User: My target is a bacterial BRO family N-terminal domain, and my binder is a nanobody.

Target sequence: MAKKEVITYSQQTFENIKHTDENGTEFWYARELQKALEYTEYGKFLPVIKKAIEACRKTGFDEGNHFAHVSEMVNIGSGAERKMDSYKLSRYACYLIVMNGDPRKEVIALGQTYFAVKTRQNEI

Starting nanobody: QVQLVETGGGLVQPGGSLRLSCTASGFTFFIYAMNWVRQAPGKGLEWLSGITGGRGRAYYADSVKGRFTISRDNAKNTLYLQMNSLQPDDTAVYFCAKDRLPGSGGDFSPEYFDYWGQGTQVTVSS

This is the structural model for those sequences.
Amino acid sequence: MAKKEVITYSQQTFENIKHTDENGTEFWYARELQKALEYTEYGKFLPVIKKAIEACRKTGFDEGNHFAHVSEMVNIGSGAERKMDSYKLSRYACYLIVMNGDPRKEVIALGQTYFAVKTRQNEI
Amino acid sequence: QVQLVETGGGLVQPGGSLRLSCTASGFTFFIYAMNWVRQAPGKGLEWLSGITGGRGRAYYADSVKGRFTISRDNAKNTLYLQMNSLQPDDTAVYFCAKDRLPGSGGDFSPEYFDYWGQGTQVTVSS
Repeated sequence: MAKKEVITYSQQTFENIKHTDENGTEFWYARELQKALEYTEYGKFLPVIKKAIEACRKTGFDEGNHFAHVSEMVNIGSGAERKMDSYKLSRYACYLIVMNGDPRKEVIALGQTYFAVKTRQNEI
Repeated sequence: QVQLVETGGGLVQPGGSLRLSCTASGFTFFIYAMNWVRQAPGKGLEWLSGITGGRGRAYYADSVKGRFTISRDNAKNTLYLQMNSLQPDDTAVYFCAKDRLPGSGGDFSPEYFDYWGQGTQVTVSS
């Protein structure tokens, strides 16, 4: 399979997990982005999110606009569920996350391209 | 090997203050919620306070709200409990406990904690 076809397939994955709120604002769920970036454990992905939040803070941007806390029910075994923290992420938040991701993962580089380029295409 | 070591307990007069510390090792401290639980003589476990990962949002049992303050220093892998206005009913062994799941969000209960310290005795008496 050609390199361009692999890149296109990976960028389709990020588009397929994009959500749109009632106002047309795009967002991504952290646990869906985790899977798309090939992190098998949320505990391995969460430090990457925390680094992205810190980067957002240092640039003077309001992190609340980009990393919105949400709750989700997580199965903890034996049919029991527990309410856990997660995030609704802006495109900028996703970009910061992939900038702080494991550089050895090819999907991180593809994410950087996806999240940066689509923002510019939507500004007409 | 996860380890949690509490310090700062002791004997204090009614109305006094103590600060408990819990030093953590063997896990990625800043992504886990951390909790304080106490056990008074002849009583069951009482959850007192928890703080979520990262900068942390603090949660308190009604019995200690306004008197106790939980905090964490992620650079030092240390959890704190500032206890003010102590009364004889606060006499107990105080435990530091780790939530078993990363990203726990305020629904804290002792059945969710996988590692516990050995505890530190707090005694409030004249």

How does this design sit on the target?

Expert: With each chain numbered sequentially, CDR1 residues F30 and I31 rest on a helical patch of the target: G43, L46, P47 and K50. In CDR2, R55 pairs with target E63, close to target R57, while the binder's own R57 pairs with target D85. CDR3 follows a target strand from R82 to D85, with binder D99, S104, D107 and Y112 gathered around R82. These structures, and every judgment of whether binding rises, falls or holds, come from computation rather than measurement.

User: Up, down or flat: binding after F30→D?

Expert: Up, by prediction. Phenylalanine lies against target P47 and K50. Aspartate gives up the proline but keeps the lysine and forms a salt bridge with it, suggesting that a negative charge suits this spot better than a ring. Binder L101 also picks up target I76. This mutant becomes the incumbent.

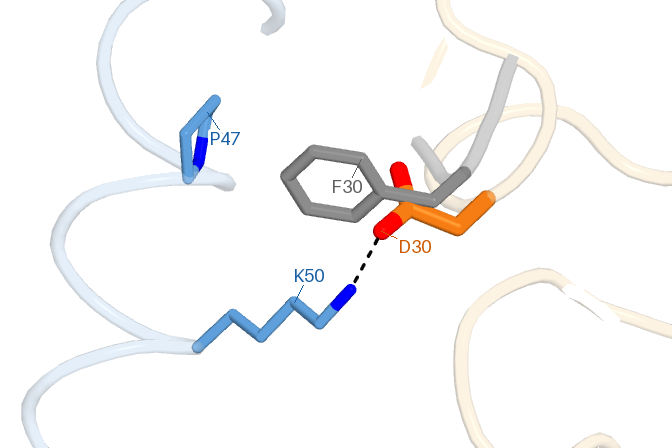
F30→D beside target P47 and K50, with the old side chain gray, the new one orange and target residues blue. These views use one predicted model apiece and draw its polar contacts as dashes; the text goes by what most predictions agree on, which may be fewer bonds.

User: Is S104→G/F108→Y harmful or helpful?

Expert: Very harmful, the model indicates. In the incumbent's CDR3, S104 hydrogen-bonds to target R82 and touches M84, while F108 only grazes R82. The mutant cannot be placed reliably, so its contacts cannot assign blame. Neither replacement is kept.

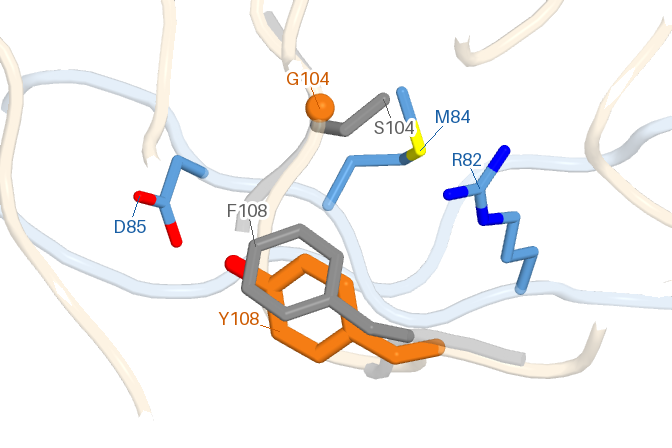
S104→G/F108→Y with target R82, M84 and D85.

User: In brief, what is the expected effect of D30→Q/P102→V?

Expert: It is expected to diminish binding sharply, so the incumbent stays. Glutamine removes the charge that pairs with target K50, and valine replaces a rigid proline resting on target G43. Either loss could matter, but there is no dependable structure to consult.

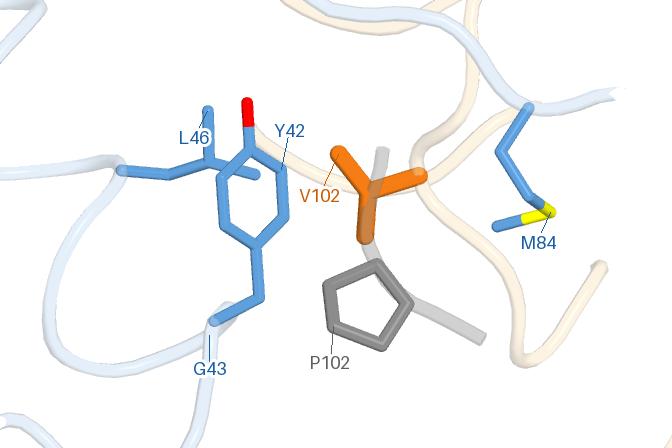
P102→V laid onto the incumbent's pose, with target Y42, G43, L46 and M84.

User: Consider D30→E/I31→V. Does it raise, lower or preserve binding?

Expert: It lowers predicted binding and is set aside. Glutamate lengthens the acid facing target K50, and valine trims a side chain covering target G43, L46 and P47. Both replacements are conservative, yet the mutant's placement is uncertain and their effects cannot be separated.

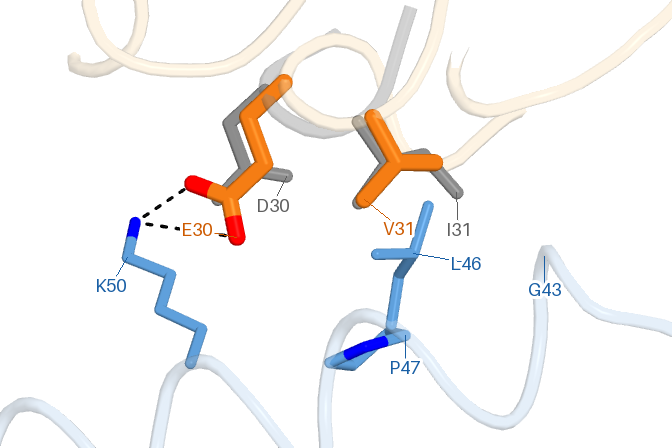
D30→E/I31→V with target G43, L46, P47 and K50.

User: What is your verdict on G54→V/S104→A: a help, a hindrance or neither?

Expert: A predicted help. G54 in CDR2 has no steady partner, whereas valine reaches target K50. Alanine at 104 loses the hydrogen bond to target R82 but stays against M84. Binder R55 gains contacts with target Y87 and the F67 backbone, while binder R57 loses its salt bridge to D85. Added packing may outweigh the polar losses, though neither replacement earns the credit alone. Both enter the incumbent.

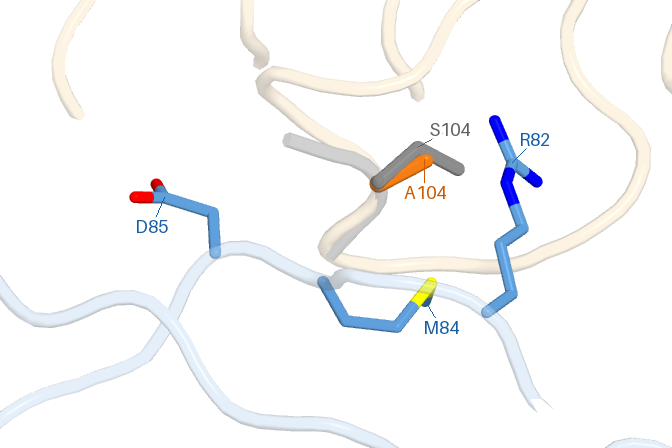
S104→A with target R82, M84 and D85.

User: After Y112→Q, is binding up, down or flat?

Expert: Up, as modelled. Tyrosine in CDR3 leans on target R82; glutamine keeps that contact and adds a hydrogen bond, plausibly because its amide is a good acceptor for arginine. Elsewhere, binder V54 moves from target K50 to L46 and D85, and binder I31 reaches K50. Binder D30 loses its salt bridge, and R55 its bond to target F67. Q112 is carried forward.

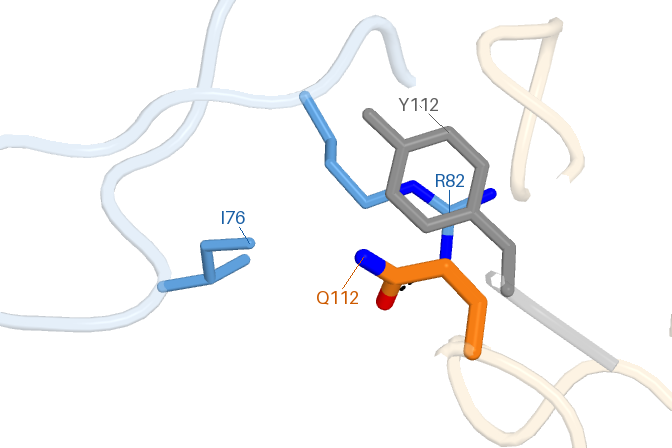
Y112→Q with target I76 and R82.

User: Is T52→N/Q112→D helpful or harmful?

Expert: Strongly harmful, by prediction. T52 hardly reaches target D85, whereas asparagine hydrogen-bonds to it, and D112 trades glutamine's hydrogen bond with target R82 for a salt bridge. Both look attractive, although binder G106 loses its backbone bond to R82. The contacts do not readily explain so large a drop. The incumbent stands.

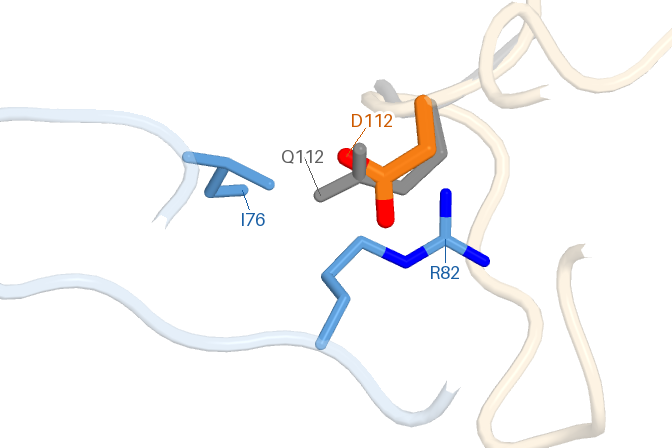
Q112→D with target I76 and R82.

User: I need a short answer: what should D30→K/G103→D do to binding?

Expert: It is expected to diminish it greatly. Lysine brings a positive charge toward target K50, which D30 touches. G103 pairs backbone to backbone with target D85, where an aspartate could add crowding and repulsion. These remain inferences, since no trustworthy pose emerges, and the mutant is dropped.

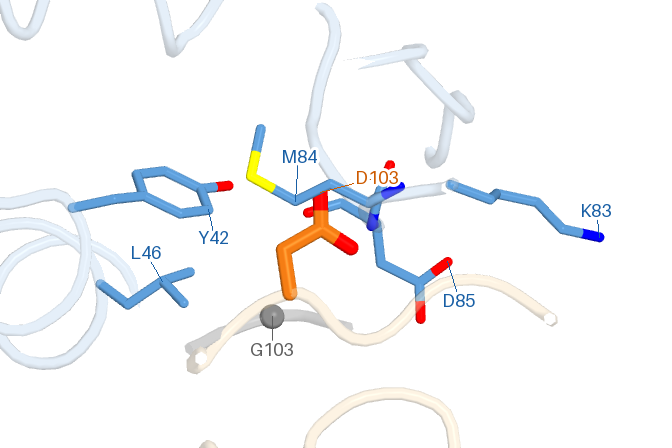
G103→D laid onto the incumbent's pose, with target Y42, L46, K83, M84 and D85.

User: Take I31→V/A104→D. Is binding raised, lowered or preserved?

Expert: Lowered, in the model. Valine keeps target L46 and P47 but lets go of G43 and K50. A104 only brushes the target strand; aspartate gains a backbone bond to D85 but puts two negative charges together. Lost packing or repulsion may outweigh new salt bridges from binder D30 and R55 to target K50 and D85, respectively. The incumbent is unchanged.

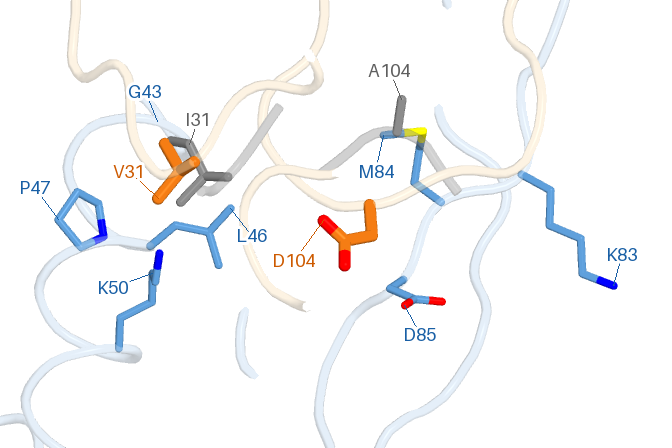
I31→V/A104→D with target G43, L46, P47, K50, K83, M84 and D85.

User: Would you call G106→V a help, a hindrance or neither?

Expert: A major hindrance to computed binding. The glycine backbone hydrogen-bonds to target R82. Valine instead bonds to the K83 backbone and lies against K83 and D85, while the nanobody shifts and its I31 loses target K50. The loop may be unable to house a branched side chain without moving, so glycine stays.

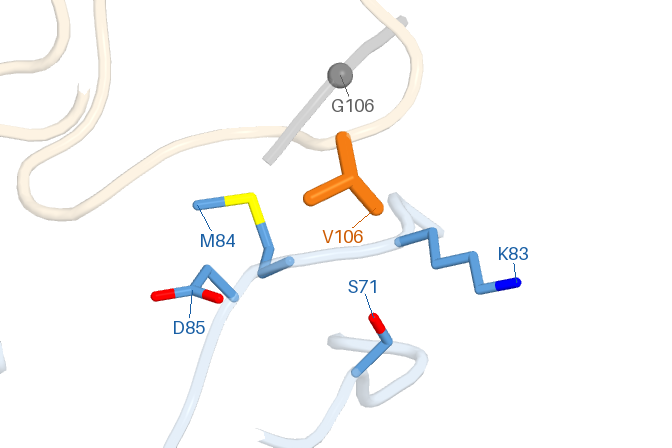
G106→V with target S71, K83, M84 and D85.

User: Up, down or flat with A104→G?

Expert: Far down, by prediction. Both residues only skim the target strand, but with glycine the binder changes position and its V54 loses target D85 and Y87. Alanine's methyl group probably matters by restraining the loop. The incumbent keeps it.

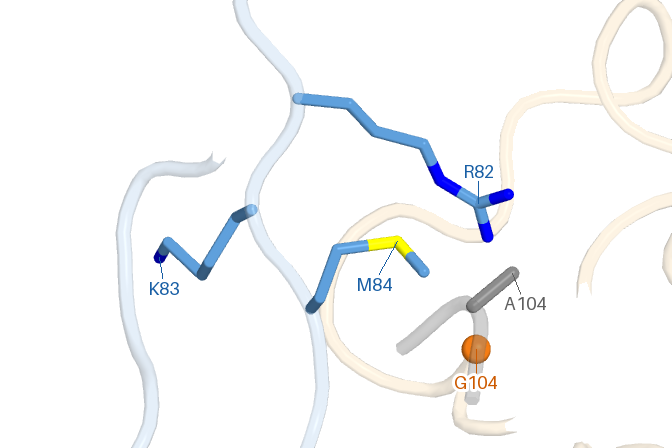
A104→G with target R82, K83 and M84.

User: Does P102→T harm or help?

Expert: It harms modelled binding badly. Proline sits against target G43, and the threonine mutant has no reliable placement. As the earlier mutant containing valine here also fares poorly, the ring may be needed to shape CDR3. P102 is retained.

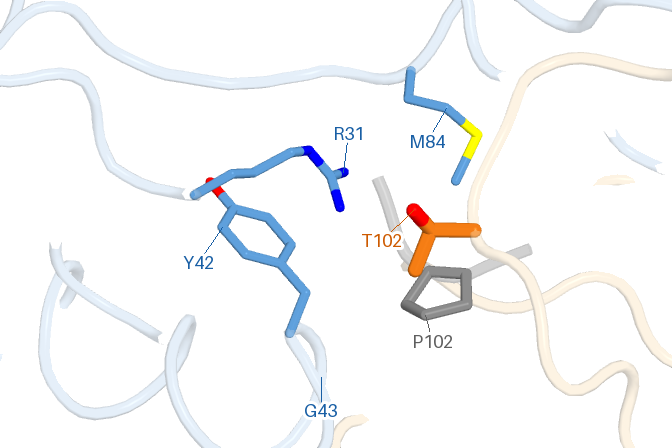
P102→T with target R31, Y42, G43 and M84.

User: Briefly, what effect is expected from G105→L?

Expert: Binding is expected to fall steeply. Leucine preserves glycine's backbone bond to target K83 and adds packing against S71, K83, M84 and D85. However, binder I31 loses target K50, and V54 loses target Y87. Bulk here seems to unsettle the other loops, and the incumbent holds.

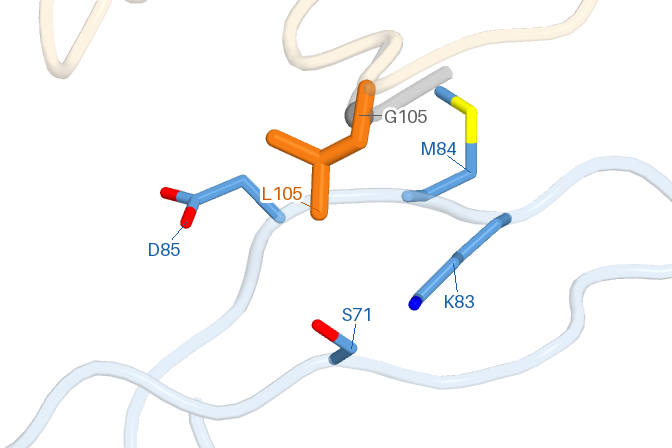
G105→L with target S71, K83, M84 and D85.

User: Consider G53→N. Does it raise, lower or preserve binding?

Expert: It lowers predicted binding by a wide margin and is not kept. Neither residue makes more than glancing contact, but the neighbours in CDR2 rearrange: V54 leaves target L46 and meets H69, and R55 leaves target D85. Glycine may permit a turn that seats those neighbours well.

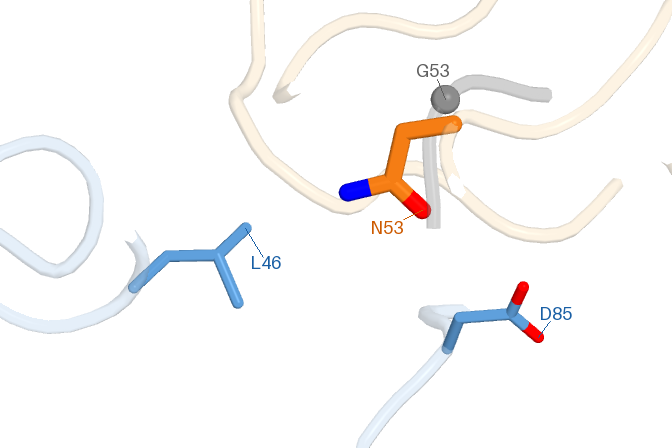
G53→N with target L46 and D85.

User: Your verdict on G105→F: help, hindrance or neither?

Expert: A large predicted hindrance. The ring lies against target K83, M84 and D85, but the backbone bond to K83 disappears, and binder I31 again loses target K50. Leucine keeps that bond and still fares badly, so size is the likelier shared problem. G105 stays.

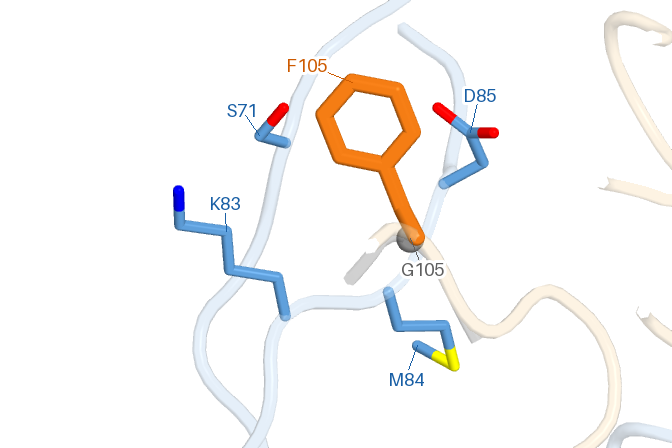
G105→F with target S71, K83, M84 and D85.

User: Does binding go up, go down or stay flat after D107→Y?

Expert: Down, as computed. Aspartate hydrogen-bonds to the backbone of target K83, whereas tyrosine rests against target M73 and K83. Binder Q112 also loses its hydrogen bond to target R82, though binder G53 gains one to K50. The packing apparently fails to repay the polar contacts lost along the strand, and the incumbent remains.

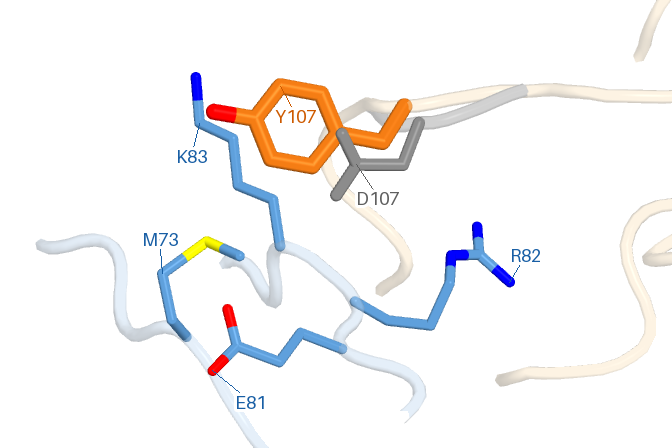
D107→Y with target M73, E81, R82 and K83.

User: Which design comes out best overall?

Expert: The one carrying F30→D/G54→V/S104→A/Y112→Q. It is predicted to bind far better than the starting design, and its interface is modelled with confidence.

Its sequence: QVQLVETGGGLVQPGGSLRLSCTASGFTFDIYAMNWVRQAPGKGLEWLSGITGVRGRAYYADSVKGRFTISRDNAKNTLYLQMNSLQPDDTAVYFCAKDRLPGAGGDFSPEQFDYWGQGTQVTVSS

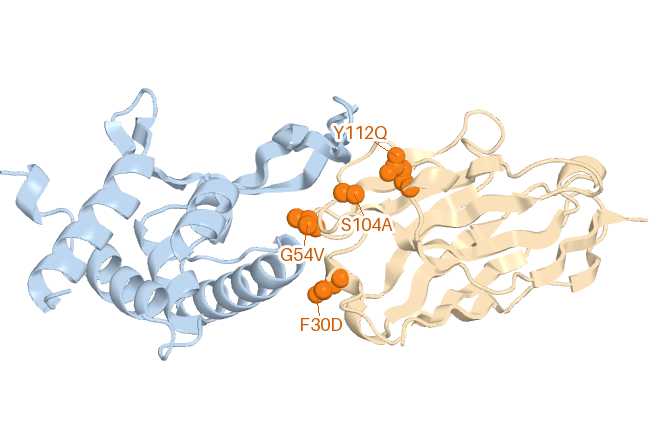
The whole final complex, with the target pale blue, the binder pale orange and side chains that differ from the start as orange spheres.

User: What does this target want from a binder?

Expert: The predictions favor a slim CDR3 running along the target strand, with binder G103 and G105 pairing with the backbones of D85 and K83, and binder D107 also bonding to the K83 backbone. Target R82 is the hub, taking a salt bridge from binder D99, packing from L101, and hydrogen bonds from Q112 and the G106 backbone. Proline at 102 and alanine at 104 appear to hold the loop in shape.

At the helical patch, they favor a short acid at binder position 30 beside target K50 and isoleucine at 31 across G43, L46, P47 and K50. In CDR2, the preferred design has glycine at 53 and a compact hydrophobic valine at 54 spanning target L46, D85 and Y87, with binder R55 against target H69 and D85. The evidence for I31 and V54 comes only from paired replacements.

They disfavor bulk at binder positions 53, 105 and 106, glycine at 104, tyrosine at 107 and loss of P102. Less certainly, they disfavor acids beside target D85 and a positive charge facing K50. Extra contacts at one position can accompany weaker predicted binding, so each replacement is best judged by how all three loops sit afterwards.